# Fitting a nanobody to UPF0102 protein BN491_01312

The surface this nanobody covers on its target, the UPF0102 protein BN491_01312 from Eubacteriales, is mostly one face of a helix, together with a neighboring strand. Leucines give the helix a hydrophobic patch, and positively charged arginines lie alongside them. All structures and outcomes described here are computed predictions that no measurement has verified.

Target sequence: MERLNIENGSKQQRIGARGERLARLYLRLHGYRILQRNYRVAHKEIDIIAKKGSTVAFVEVKTALDSKELPPMLRVGSAKRANMAYAAKYFAANYRQKAVYYRFDIIEVILSEHKIRHIENAFTI

Starting nanobody: QVQLQESGGGLVQAGGSLRLSCVASGRTFSSFMNVWFRQAPGKERKFVAAILEDDTLYAESVKGRFTISRDNAKNTVHLQMNSLKPEDTAVYYCHSRQLDSENSYWGKGTQVTVSS

Modelled complex:
């Protein structure tokens, strides 16, 4: 019960970690290869970088325990989009594959409803 | 090398239950994603359920009726199929994908037939 922070973390951290695991499982199921998880550059983070065919997706994972906790619109604000764009540009500069297209996606995970929604091309920079 | 063998298929009446098993020989399942697919006659192979560690995903058509589970000690993946419907009739295939590699393996399939 009091098993330590290493195994359980805070409730919010566990919910987020579970959502990211489910998002990666969903992506693998749909033919994506996971290139990076929790990719960081200069304190900017991308939750998942995944590839399918010639497309590389930079994925933000939004996890809620219940659908009532999800806002009516996507919560990727301008600051988060800028941070992701910074890290994405760095990744792309070091990723030397030909014929690669880049996009930004959102995966919404609602844990209590066992629902996952993949929104391709959720925003542009 | 990994070889997969499905079992537990058969003929069952609508509303009935079946439990499919997939046994792996060779390496353990702990580093694999395990998936059940099904293929109805004349149709494409379709996703049914997936498990990786303790995380599971289900096709919408089977949520609440099917349960995927894994017994790492026996290198076995199960699919508990309840409240079966005629549209569940198909050959069910066990599939395993090794994490972070291109290695994947298919079983030969087991027939499930649900009569009305």
């Amino acid at each position: 019960m009091e098993r330590l922070n290493i195994e359980n973390g805070s409730k919010q951290q566990r919910i987020g970690a579970r959502g990211e695991r489910l998002a990666r499982l969903y992506l693998r199921l749909h033919g994506y290869r996971i290139l990076q998880r929790n990719y960081r550059v200069a304190h900017k983070e991308i939750d998942i970088i995944a590839k399918k065919g010639s497309t590389v997706a930079f994925v933000e994972v939004k996890t809620a325990l219940d659908s009532k906790e999800l806002p009516p619109m996507l919560r990727v604000g301008s600051a988060k989009r800028a941070n992701m764009a910074y890290a994405a540009k760095y990744f792309a500069a070091n990723y030397r594959q030909k014929a690669v297209y880049y996009r930004f996606d959102i995966i919404e995970v609602i844990l209590s409803e066992h629902k996952i929604r993949h929104i391709e091309n959720a925003f542009t920079i | 090398q990994v070889q997969l063998q499905e079992s537990g298929g058969g003929l069952v009446q609508a509303g009935g239950s079946l439990r499919l098993s997939c046994v792996a020989s060779g390496r353990t399942f702990s580093s694999f994603m395990n998936v059940w697919f099904r293929q109805a006659p004349g149709k494409e192979r379709k996703f049914v359920a997936a498990i990786l560690e303790d995380d599971t995903l289900y096709a919408e058509s089977v949520k609440g009726r099917f349960t995927i589970s894994r017994d790492n000690a026996k290198n076995t993946v199960h699919l508990q199929m309840n409240s079966l419907k005629p549209e569940d009739t198909a050959v069910y295939y066990c599939h395993s994908r090794q994490l972070d590699s291109e290695n994947s393996y298919w079983g030969k399939g087991t027939q499930v037939t649900v009569s009305s």

Numbering is sequential along each chain and follows no antibody scheme. At the start, the binder's Met33 (CDR1), Leu52 and Leu57 (CDR2) gather around target Leu25, while its Val35 (CDR1) and Phe47 (framework) cover target Leu29. Binder Asp55 forms a salt bridge with target Arg21, and CDR3 meets target Arg28 through its Arg97, Leu99 and Asp100. Each variant makes a substitution in the parent, meaning the best design so far.

1. Taken on its own, Glu102→Trp is predicted to disfavor binding. The CDR3 glutamate only grazes target Arg33, yet with tryptophan there the nanobody cannot be placed with confidence. So slight a contact explains little, though a negative charge may be useful near this arginine-rich surface. The parent keeps Glu102.

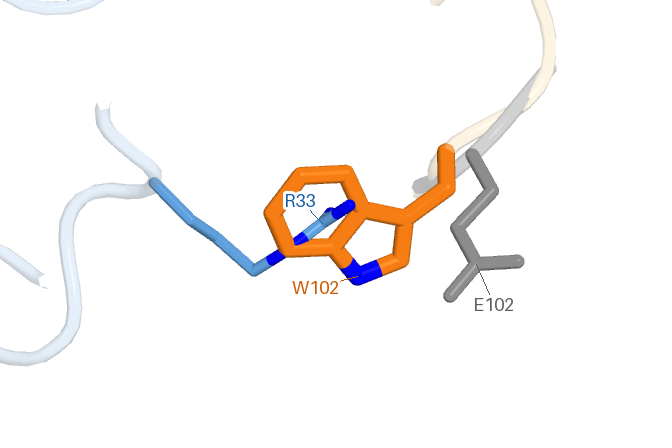
Glu102→Trp laid onto the parent's pose, with the old side chain in gray, the new one in orange and target Arg33 in blue. These views use one predicted model apiece and draw its polar contacts as dashes; only those that persist from model to model count as bonds in the text.

2. If we introduce Arg97→Met, we can expect tighter binding. This CDR3 position trades a hydrogen bond to the backbone of target Arg28 for packing against the same residue. Elsewhere, binder Phe37, Leu52 and Leu57 gain contact with target Leu29, Arg21 and Leu22, respectively, while binder Met33 lets go of Arg28. A neutral, flexible side chain probably sits more easily beside an arginine than another positive charge does. This variant becomes the parent.

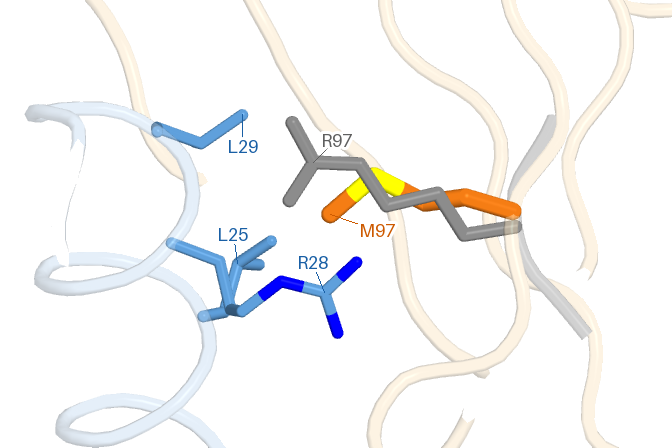
Arg97→Met beside target Leu25, Arg28 and Leu29, with the old binder laid onto the new pose.

3. Asp100→Tyr versus the parent: predicted to be far weaker. In the current parent, this CDR3 aspartate forms salt bridges with target Arg24 and Arg37. Tyrosine is bulky and uncharged, and losing those pairings is a likely reason why no reliable binding arrangement emerges. Asp100 stays.

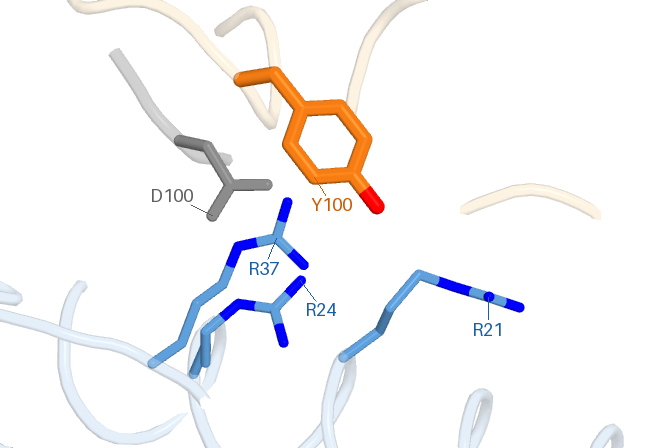
Asp100→Tyr laid onto the parent's pose, near target Arg21, Arg24 and Arg37.

4. Relative to the parent, Leu52→Asp is predicted to make the nanobody a better binder. The CDR2 leucine rests against target Arg21, whereas aspartate forms a salt bridge with it. Answering this arginine's charge seems more valuable than offering it a nonpolar surface. Asp52 is carried forward alongside Met97.

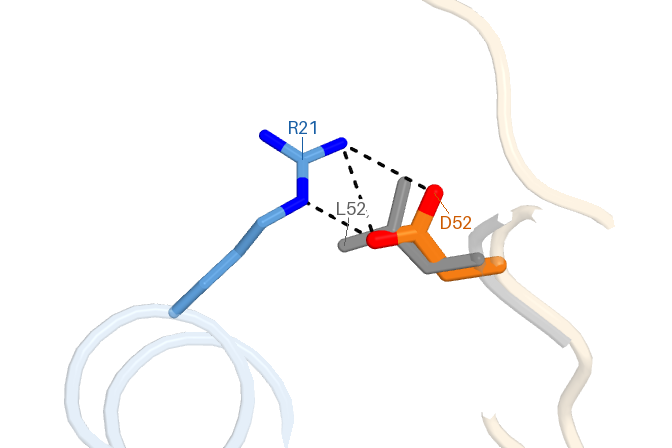
Leu52→Asp next to target Arg21.

5. Taken on its own, Phe32→Asp appears in the model to disfavor binding strongly. This CDR1 phenylalanine has no consistent contact with the target, yet the variant lacks a convincing pose, so the contacts do not explain the result. The ring may support the shape of its own loop. The parent retains it.

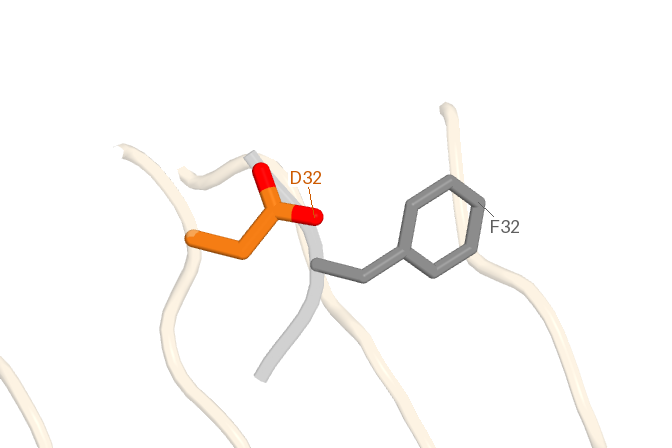
Phe32→Asp, with no target residue close enough to draw.

6. If we introduce Glu102→Met, the prediction is much looser binding. The glutamate now brushes target Arg28 and Arg33, and with methionine the nanobody's placement becomes uncertain. Methionine is much closer to glutamate in size than tryptophan is, which points to lost charge more than added bulk. The parent is unchanged.

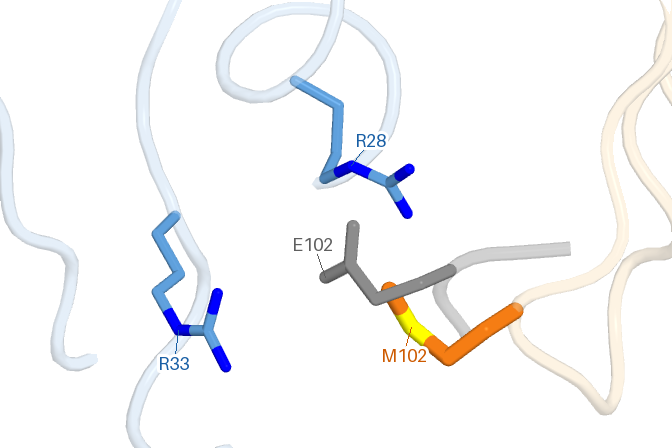
Glu102→Met laid onto the parent's pose, near target Arg28 and Arg33.

7. Glu102→Tyr versus the parent: far weaker in the model. The light touch on target Arg28 and Arg33 again gives way to a complex that cannot be modelled reliably. Tyrosine has a polar hydroxyl but, like tryptophan and methionine, no charge, suggesting that Glu102 attracts the arginines from a distance. The glutamate remains.

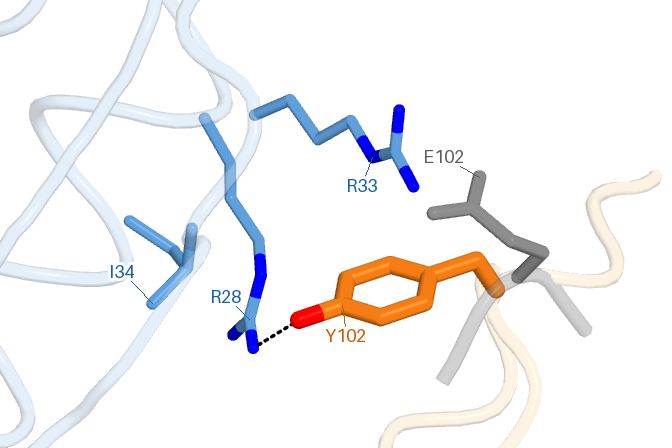
Glu102→Tyr with target Arg28, Arg33 and Ile34.

8. Relative to the parent, Leu57→Ala is expected to make the nanobody a much poorer binder. This CDR2 leucine reaches both Leu22 and Leu25 on the target's helix and Ile116 on its strand, while the alanine variant finds no dependable pose. A methyl group is probably too small to fill that hydrophobic space. Leu57 is kept.

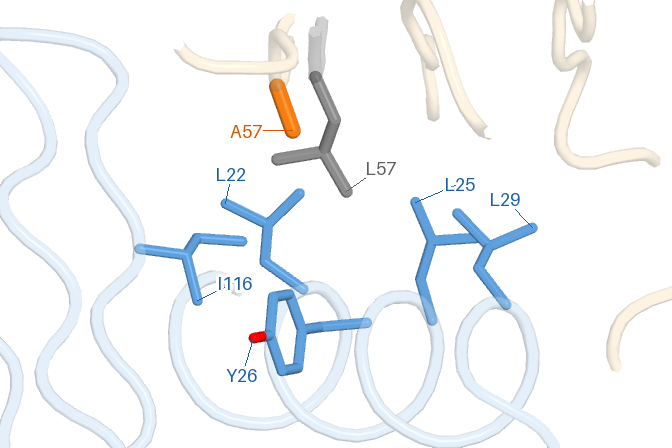
Leu57→Ala among target Leu22, Leu25, Tyr26, Leu29 and Ile116.

9. Taken on its own, Leu99→Ile is predicted to disfavor binding. This CDR3 residue still lies against target Arg21 and Arg24, and its backbone still hydrogen-bonds to target Arg28, but it no longer reaches target Leu25. Isoleucine branches closer to the backbone, a shape that seems to fit less well here. The parent keeps leucine.

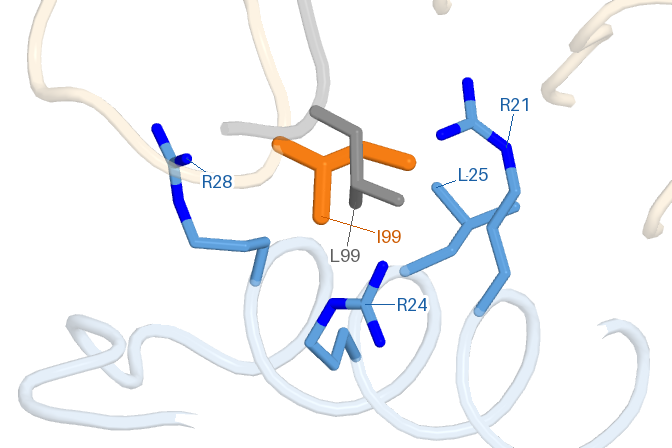
Leu99→Ile with target Arg21, Arg24, Leu25 and Arg28.

10. If we introduce Asp52→Ser, we can expect looser binding. The salt bridge to target Arg21 dwindles to a glancing contact from the small, neutral serine. Binder Asp55 takes up a bridge to that arginine, apparently without making up the difference. Asp52 stays.

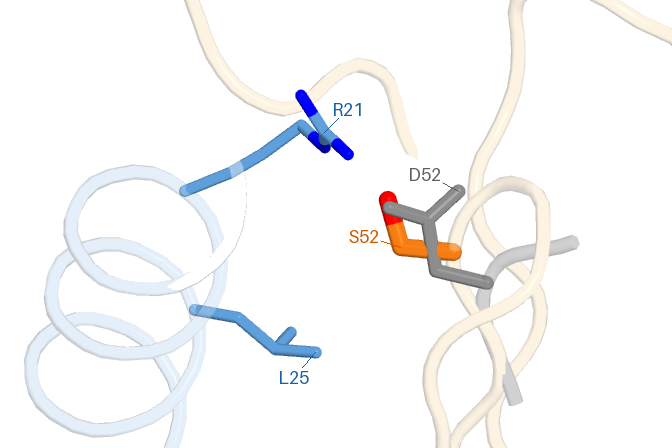
Asp52→Ser near target Arg21 and Leu25.

11. Asp55→Glu versus the parent: computed to be weaker. Either acid at this CDR2 position pairs with target Arg18 and leans on target Leu22, so the contacts offer no explanation. The longer, more flexible glutamate may be costlier to hold in place. The substitution is dropped.

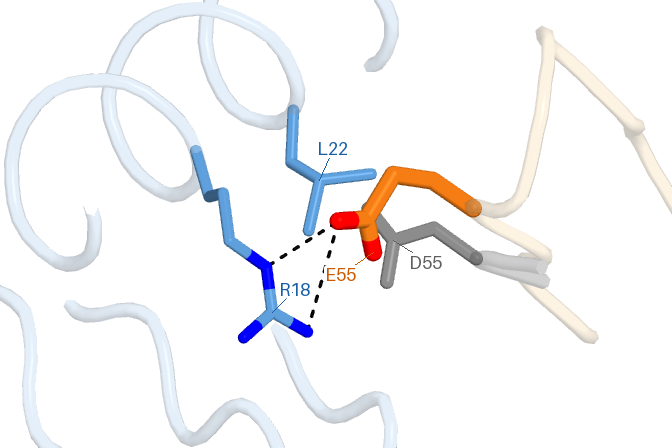
Asp55→Glu beside target Arg18 and Leu22.

12. Relative to the parent, Leu57→Ile is predicted to give a roughly equivalent binder. Isoleucine holds on to target Ile116 but loses Leu22 and Leu25. Meanwhile, binder Met33 meets target Arg21, and target His114 gains a backbone hydrogen bond from binder Thr56 and packing from binder Tyr58. These gains may offset the losses. With no clear advantage to switching, Leu57 remains.

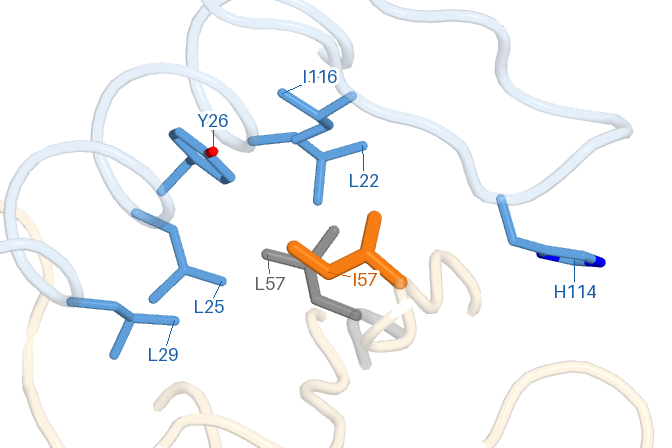
Leu57→Ile with target Leu22, Leu25, His114 and Ile116 among its neighbors.

13. Taken on its own, Asp52→Ile appears in the model to disfavor binding. Isoleucine lies against target Arg21 without a salt bridge, much as the earlier leucine does. Binder Glu53 pairs with that arginine instead, and binder Asp55 gains packing against target Arg18. Even so, position 52 seems best served by an acid of its own, and the parent keeps it.

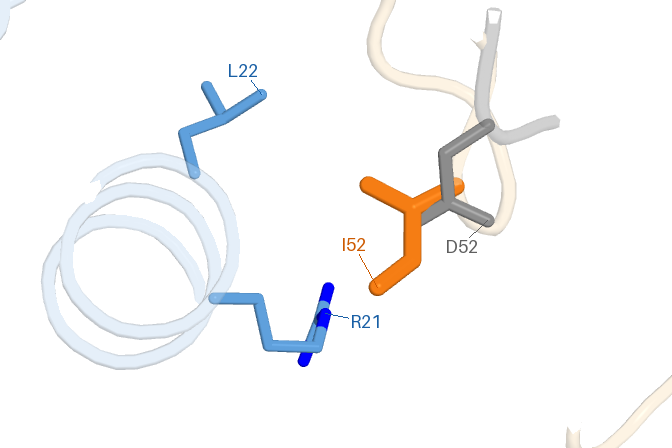
Asp52→Ile near target Arg21 and Leu22.

14. If we introduce Met33→Leu, the prediction is tighter binding. Both side chains sit against target Leu25, so the contacts alone do not reveal why. Leucine is less flexible and may settle onto the hydrophobic patch at a lower cost. This variant becomes the parent.

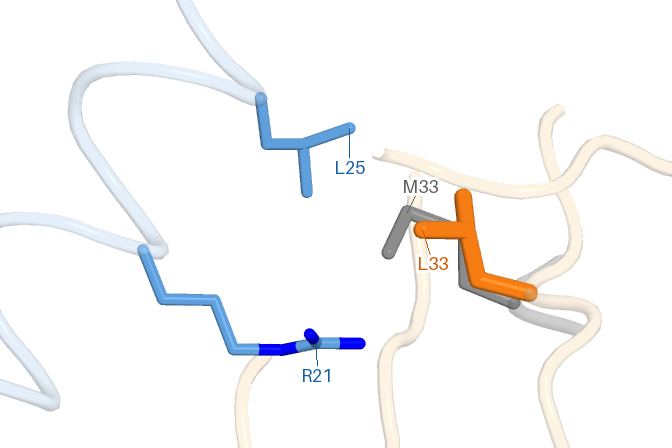
Met33→Leu beside target Arg21 and Leu25.

15. Val35→Gly versus the parent: predicted to be far weaker. Without a side chain, this position loses its hold on target Leu29. Binder Leu33 now reaches that leucine, binder Asp55 bridges to target Arg21, and binder Lys63 hydrogen-bonds to the backbone of target Glu113. However, binder Leu57 loses target Leu25, and binder Leu99 loses target Arg21 and Arg24. The gap, perhaps helped by glycine's flexibility, seems to disturb packing across the interface. Val35 stays.

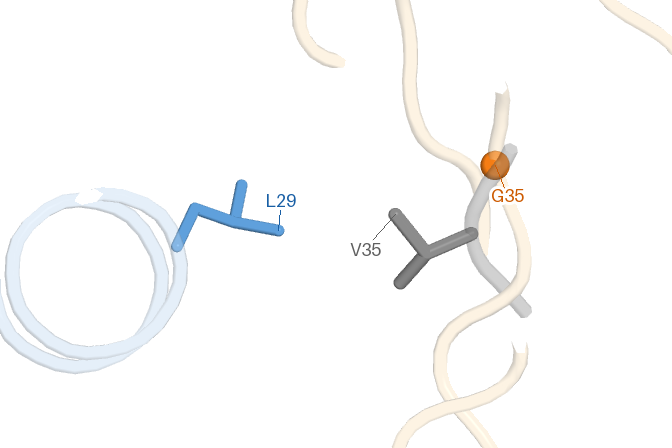
Val35→Gly next to target Leu29.

The best design overall carries Met33→Leu/Leu52→Asp/Arg97→Met. It is predicted to bind far better than the starting nanobody, with moderate confidence in the modelled interface.

Final nanobody: QVQLQESGGGLVQAGGSLRLSCVASGRTFSSFLNVWFRQAPGKERKFVAAIDEDDTLYAESVKGRFTISRDNAKNTVHLQMNSLKPEDTAVYYCHSMQLDSENSYWGKGTQVTVSS

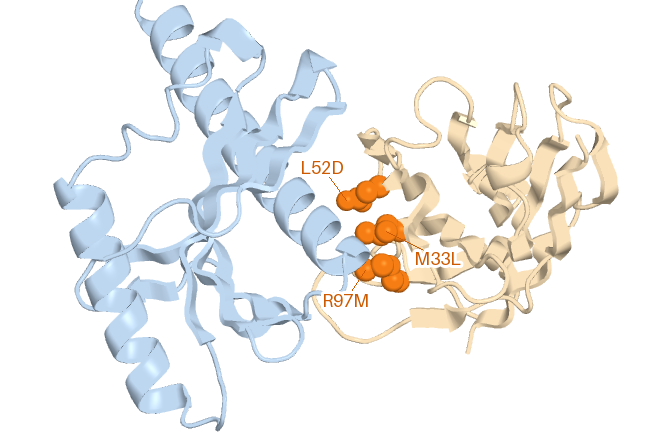
The whole final complex, with the target in pale blue, the binder in pale orange and the side chains that differ from the start as orange spheres.

For this target, the predictions favor a well-filled hydrophobic center. Binder Leu33, Leu57 and Leu99 surround target Leu25, and binder Val35, Phe37 and Phe47 cover target Leu29. Leucine is preferred over methionine at position 33 and over isoleucine at 99, while 57 accepts either leucine or isoleucine. Target Arg28 is met by the binder's neutral Met97 and by hydrogen bonds from the backbone of its Gln98, Leu99 and Ser101.

Around that center, the predictions favor acids on the binder: Asp52 for target Arg21, Asp55 for target Arg18, and Asp100 for target Arg24 and Arg37. They argue against removing the charge at binder positions 52 or 100, lengthening Asp55, keeping arginine at 97, or cutting back the side chains at 35 and 57. They also favor preserving the binder's Phe32 and Glu102, which appear to matter despite little or no direct contact with the target.